The target is a curlin associated repeat-containing protein from Dokdonia sinensis, possibly one domain of it.

Target sequence: MIKIFMMVNMFLICSAVKAQTYIETETDEEQAVDASSSNGSPLSVNQIDLINLGFDLSPNPINQTLVGNKIFLTQIGEGNLLAVATQTNASEINLRQNGNENFANLQYRAKTAYTDIEQNGNRNTVFDLVNRPQLDVSLELQQNGDGLNFQRIGANNLTKSLKFNQGASTPTLIVRSVN

The binder is a 126-residue nanobody, numbered sequentially rather than by an antibody scheme.

Starting sequence: DVQLVESGGGLVQAGGSLRLSCAASGFTVSDYNMYWGRQAPGKGREWVSGISGGRGFTAYASSVKGRFTISRDNAKNTLYLQMNNLKPEDTALYYCVKSKGEGGIFIVASAAFYYWGQGTQVTVSS

Computed backbone of the complex, before any changes:
Amino acid sequence: MIKIFMMVNMFLICSAVKAQTYIETETDEEQAVDASSSNGSPLSVNQIDLINLGFDLSPNPINQTLVGNKIFLTQIGEGNLLAVATQTNASEINLRQNGNENFANLQYRAKTAYTDIEQNGNRNTVFDLVNRPQLDVSLELQQNGDGLNFQRIGANNLTKSLKFNQGASTPTLIVRSVN
Amino acid sequence: DVQLVESGGGLVQAGGSLRLSCAASGFTVSDYNMYWGRQAPGKGREWVSGISGGRGFTAYASSVKGRFTISRDNAKNTLYLQMNNLKPEDTALYYCVKSKGEGGIFIVASAAFYYWGQGTQVTVSS
């Protein structure tokens, strides 16, 4: 418990995270978006590149309907963990963790936040870390597999609304946003 | 010393409602993450609902979405669970749960360190 809590806090303090979206290689560090089932090189990406990677960037109309700050959670299995902190006018977080040792760390300072995540399998990780008080942000993510890692670090007009289905062909996907 | 005293359980027909209360002493309810958990016969403990310390948000197990509402009364230092449209599957011993640390990050985990009350029985007949 204490290790997980400390890790979450340390991650929140990290201000060195790049804000520009990139395609990540096999590097374990804070890297660009990993766009392939193989180990591609880090690349700057634009909207067309993100769509070709399988992202749906369409604005999410649910953000306009949100009232209050609510979490809906299902945890099936052992060792699953959700950590949340929000500073939003309204938020809704839906999380389903089906399997073992799945982790989600969701830290939002935003106008509104809508999150819908399904982690199906074991040791899957999501970090969604946004500090944009004037943006409506959303993430709809499915992780189907084991040891999958998804991170959104920051948000901008390109990355504020993300929908993605992650599987074993894209085991690590990090989206950093330039302000 | 931390004490959590649950009340409000009982026998109710399916479709009915109950309101559970948890009177807290030894700490200020609004400073901590507070939860309701339950344990059905022959099953492990399941978290049901939570409310964050400070400026709150609420959390619910998907199985109770739209039916249960967590709240607190800071003047009475009391946590509540309003349970509507009860189903036989809701039959369980319900526990009031307090986080060990004050609010800041709202954590829902099977391995978290918590203080637990004694529980109040809810039985829903078909």

The site comprises two target strands, N69–I76 and L81–T86, and the loop G77–N80 between them. Binder CDR2 and the adjoining framework pair with the first strand through backbone hydrogen bonds, while CDR3 pairs with the second. All structures and binding effects here are computed, not measured. The baseline is the best design so far, initially the starting sequence.

## Variant 1

F57Y, I105M and A111Y have a strongly unfavorable predicted effect on binding. In the baseline, F57 packs against target N69, I71 and V84, I105 meets target A83, and A111 has no stable contact. The variant has no reliable pose. Added bulk may be responsible, but no mutation can be singled out.

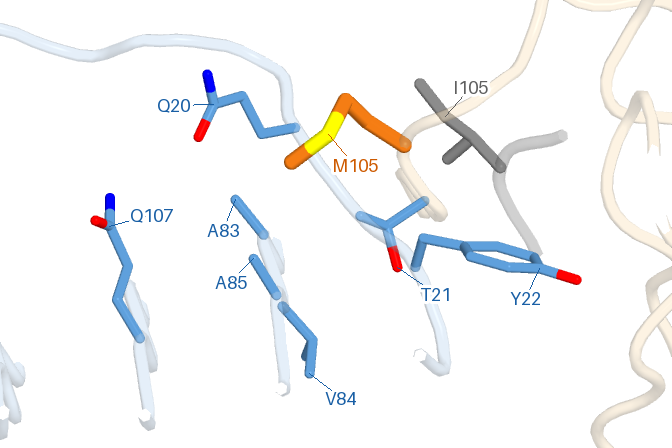
I105M near target A83, V84 and A85, with the old side chain gray, the new one orange and target residues blue. These views use one predicted model apiece and draw its polar contacts as dashes; only those that persist from model to model count as bonds in the text.

## Variant 2

Upon A59M, the complex is predicted to form far less readily. The methyl group of A59 rests on target I71, between binder residues 58 and 60, which both pair with the target backbone. With methionine, no dependable pose emerges. The paired strands probably leave too little room for it.

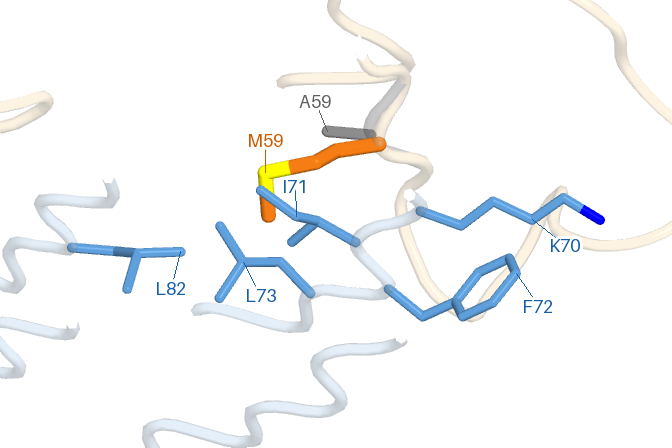
A59M laid onto the baseline pose, beside target I71, F72 and L73.

## Variant 3

With F57I, S110Q and A111N, predicted binding goes up sharply. S110 makes a hydrogen bond to the target G79 backbone. The longer Q110 bonds to the backbone at target Q75 and throughout G77–N80, and packs against Q75, E78 and N80. An amide, both donor and acceptor, suits such a loop.

I57 keeps target N69 and I71 but releases V84, N111 only grazes target E78, and A109 loosens from target L81. Q110 is a plausible contributor, though its effect is not isolated. This variant becomes the baseline.

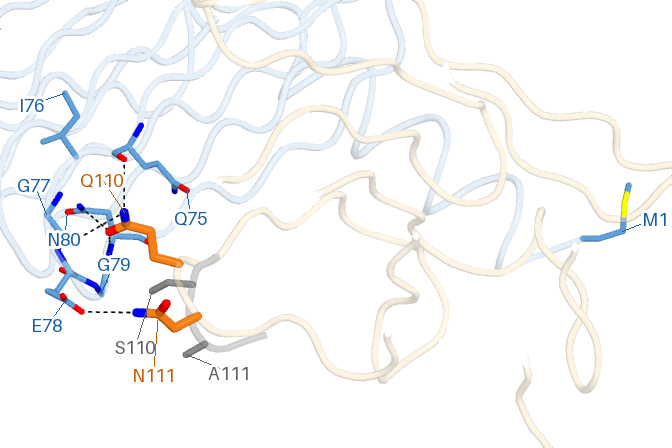
S110Q and A111N beside target Q75–N80.

## Variant 4

Combining R55G, I105V and A109H gives a binder predicted to bind more strongly than the baseline. H109 packs its ring against target L81, which alanine only brushes. V105 keeps target A83 but drops V84, and G55 gives up arginine's hydrogen bond to the target T86 backbone. Elsewhere, N111 gains a bond to the target G79 backbone and I57 leaves target N69. Better coverage of L81 may offset the losses. All three mutations carry forward.

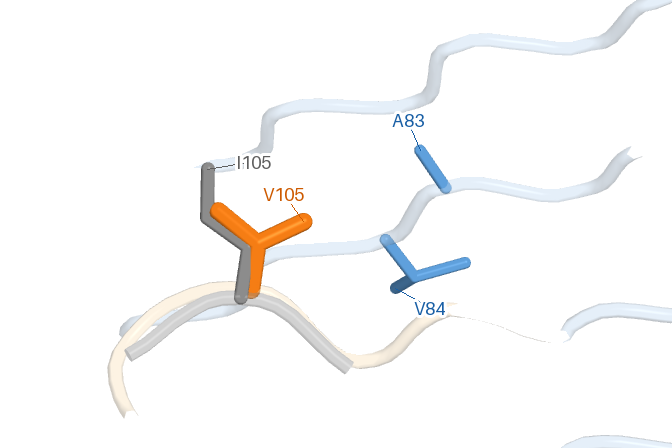
I105V near target A83 and V84, with the old binder laid onto the new pose.

## Variant 5

With Y114L, predicted affinity roughly matches the baseline. Neither side chain holds a steady contact with the target, which may explain the indifference. Y114 stays.

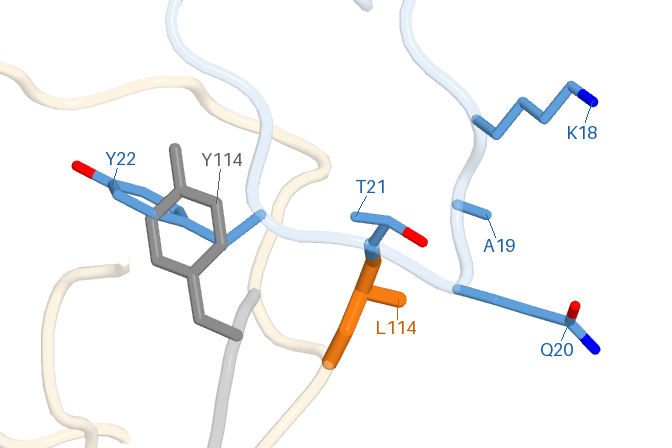
Y114L near target K18–Y22, with the old binder laid onto the new pose.

## Variant 6

The binder with I57K should bind far less avidly than the baseline. I57 lies against target I71, and the lysine variant cannot be placed with confidence. A charged, flexible side chain likely suits this hydrophobic contact poorly.

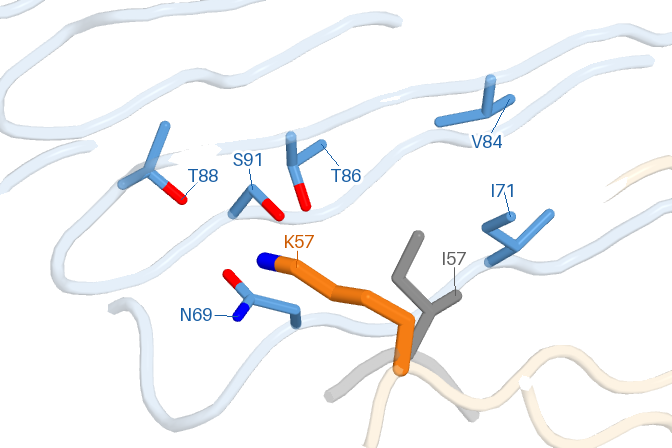
I57K laid onto the baseline pose, near target N69, I71, V84 and T86.

## Variant 7

The predicted effect of I57T, H109L and A112F is unfavorable. T57 keeps target I71, adds N69 and hydrogen-bonds to T86. L109 still covers target L81, and position 112 remains out of steady contact. F106 gains packing on target V84, while N111 loses its bond to target G79. These mostly added contacts do not explain the decline, and the baseline stands.

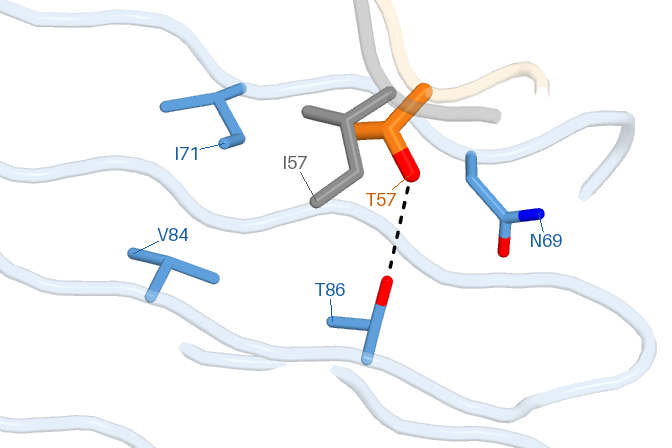
I57T among target N69, I71, V84 and T86.

## Variant 8

Upon A59Y, A112I and F113M, the modelled complex forms much less readily. No trustworthy pose results. A112 and F113 have no stable target contacts to lose, whereas A59 sits against target I71. Given A59M, crowding by tyrosine is the likeliest cause, though it is not tested alone.

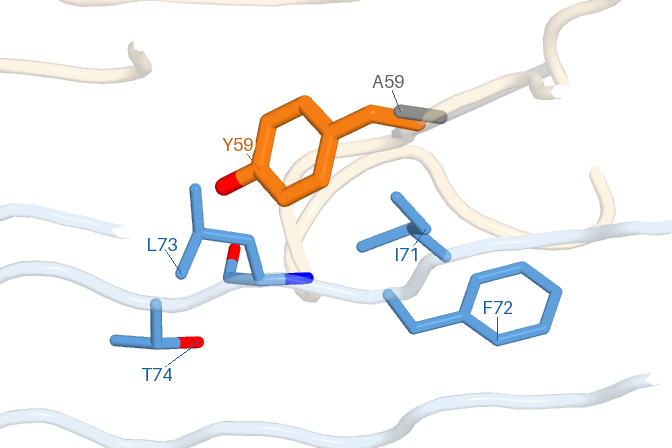
A59Y laid onto the baseline pose, beside target I71–T74.

## Variant 9

With V105L, H109L and Q110S, predicted binding stays about level. Position 105 shifts from target A83 to A85, and L109 covers target L81 and G79. S110 reaches less of the loop than glutamine but still packs on target Q75 and bonds to the G79 and N80 backbone. N111 loses its G79 bond. Glutamine's wider network thus seems dispensable here, unless the leucines compensate. The baseline is kept.

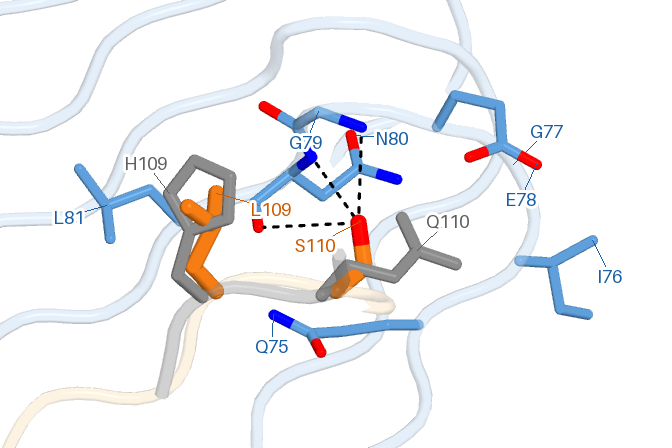
Q110S and H109L along target Q75–L81.

## Variant 10

F106R, Q110S and A112G give a binder predicted to bind far more weakly than the baseline. Its pose is unresolved. In the baseline, F106 packs on target I71 and pairs with the V84 backbone. Since variant 9 tolerates S110 and A112 has no steady contact, suspicion falls on arginine's charge beside I71, although glycine could also loosen CDR3.

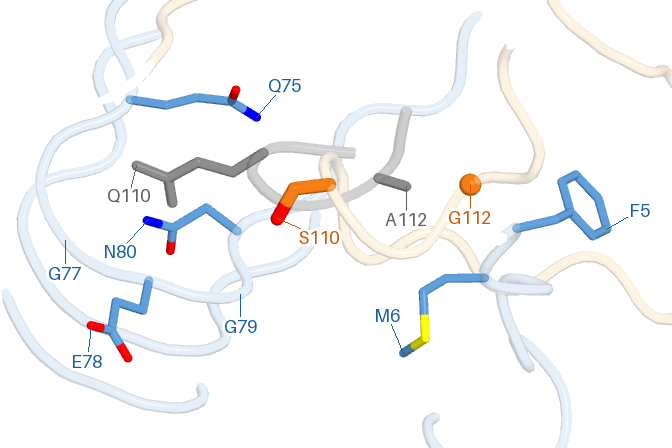
Q110S and A112G laid onto the baseline pose, near target Q75 and G77–N80.

## Variant 11

With I57R, F106I and Q110S, predicted affinity drops far below the baseline. Again there is no reliable pose. Both I57 and F106 pack on target I71, so two of its partners change while position 110 shortens. Arginine may behave as lysine does at 57, but the effects cannot be separated.

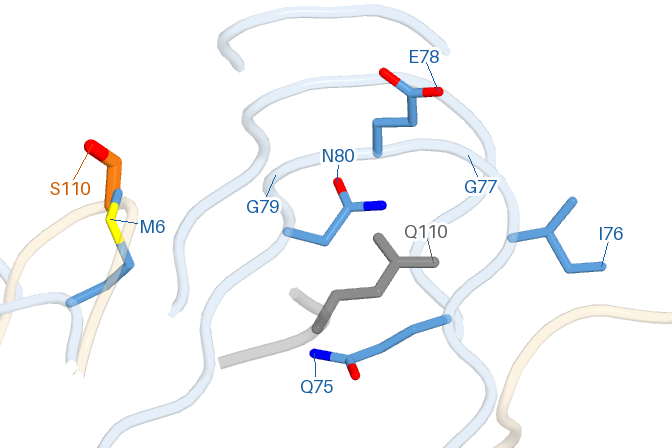
Q110S laid onto the baseline pose, beside target Q75–N80.

## Variant 12

The binder with I57F, T58S and F106I should bind much less avidly. F57 spreads over target I71, V84 and A85, and V105 also reaches A85. However, S58 no longer makes threonine's backbone hydrogen bonds to target N69 and I71. I106 keeps its backbone pairing with target V84 but moves its packing from I71 to V84. Weakened strand pairing may outweigh the extra packing, since threonine favors strands more than serine does.

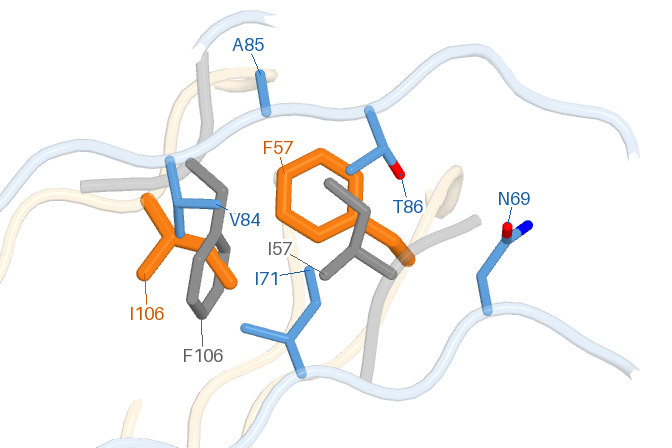
I57F and F106I near target I71, V84 and A85.

## Variant 13

A112M is roughly neutral for predicted binding. Like alanine, methionine finds no steady target contact, and N111 loses its bond to target G79 at no evident cost. A112 stays.

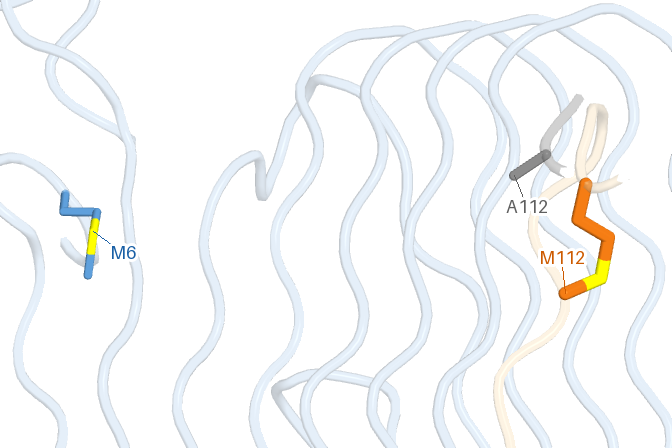
A112M with target M6.

## Variant 14

Upon A59G, F106L and Y114R, the complex is predicted to form about as readily. G59 only skims target I71. L106 loses phenylalanine's packing there but keeps its backbone bond to target V84, and R114, like tyrosine, has no stable contact. I57 gains target A85. Smaller side chains around I71 appear tolerable in this combination, but none is adopted.

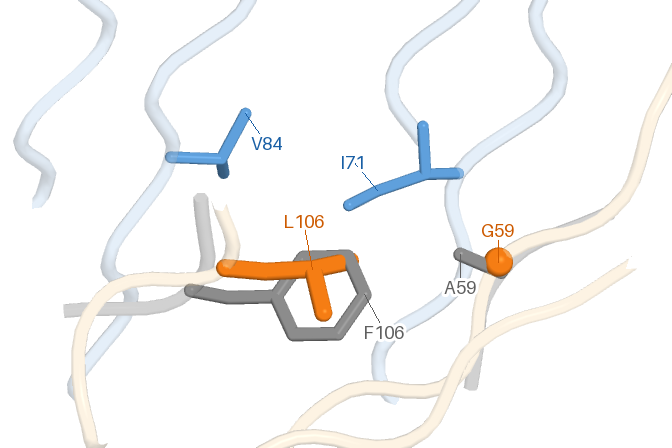
F106L and A59G beside target I71 and V84.

## Variant 15

With F113K, predicted binding holds about steady. Neither residue engages the target consistently, which probably lets this position accept a charge. F113 is retained.

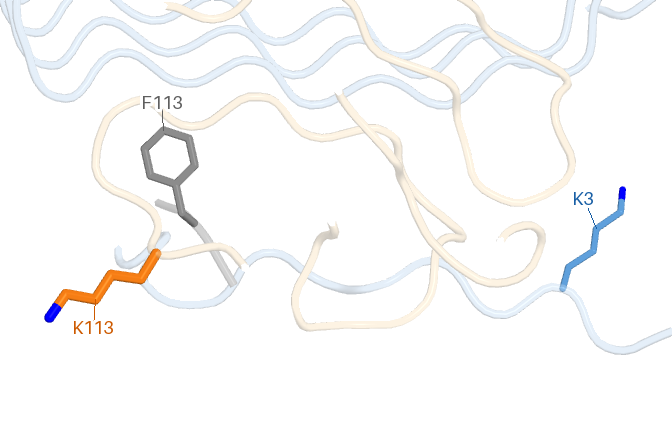
F113K with target K3.

## Variant 16

I107Y gives a binder predicted to bind about as strongly as the baseline. Isoleucine lightly touches target L81, L82 and A83, while tyrosine packs on A83. The firmer contact brings no clear benefit, so I107 stays.

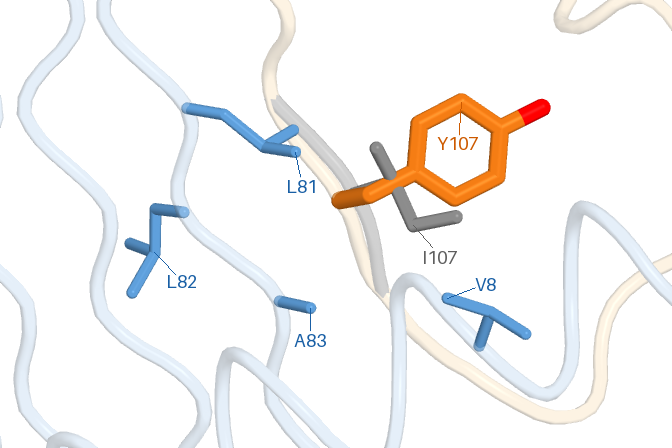
I107Y near target L81, L82 and A83.

## Variant 17

With A112R, predicted affinity increases relative to the baseline. Neither alanine nor arginine makes a steady target contact, and N111 loses its bond to target G79, so the contacts do not explain the gain. Long-range attraction to this acidic target is one untested possibility. The mutation is kept.

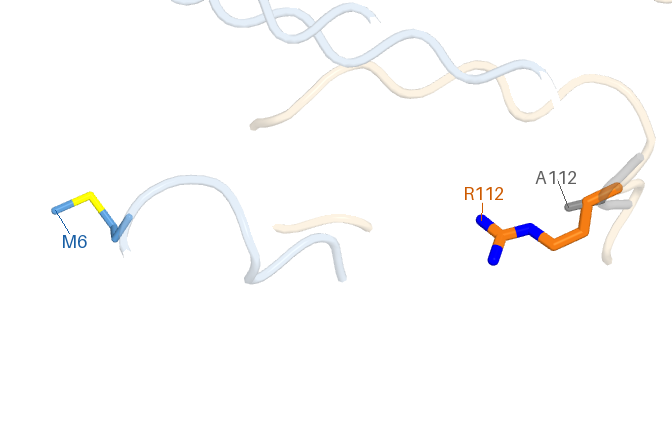
A112R with target M6.

## The resulting design

Variant 17 is the best overall, carrying R55G, F57I, I105V, A109H, S110Q, A111N and A112R. It is predicted to bind far better than the start, with a confidently modelled interface.

Final sequence: DVQLVESGGGLVQAGGSLRLSCAASGFTVSDYNMYWGRQAPGKGREWVSGISGGGGITAYASSVKGRFTISRDNAKNTLYLQMNNLKPEDTALYYCVKSKGEGGVFIVHQNRFYYWGQGTQVTVSS

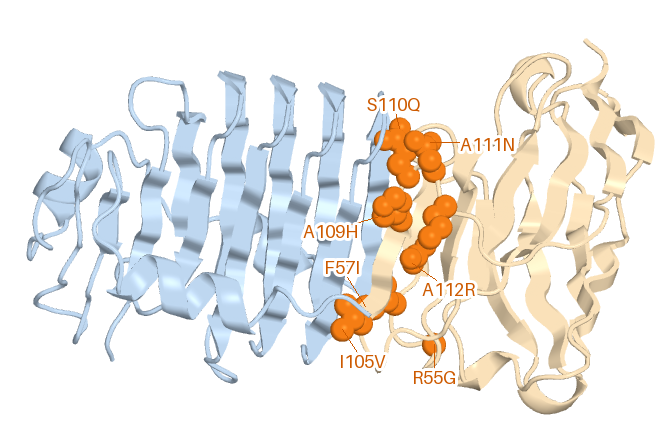
The final complex, with the target pale blue, the binder pale orange and mutated side chains as orange spheres.

## What the target wants

The predictions favor backbone pairing with both target strands. Binder T58, Y60 and S62 pair with target N69, I71 and L73, while binder F106 and V108 pair with target V84 and L82. Packing completes the interface: binder I57, A59 and F106 cover target I71, W47 and V108 meet L73, and Y60 and K65 meet F72.

The favored side chains are isoleucine at 57, a small residue at 59, and phenylalanine or perhaps leucine at 106. Position 105 takes an aliphatic residue near target A83 and A85, and 109 takes histidine or possibly leucine against target L81. Position 110 suits a hydrogen-bonding side chain facing the target loop, with glutamine reaching furthest. Positions 113 and 114 are tolerant, and arginine at 112 helps for reasons that remain unclear.

The predictions argue against bulk at 59 and lysine at 57. Less certainly, they disfavor arginine at 57 or 106, and changes that loosen the backbone pairing at 58.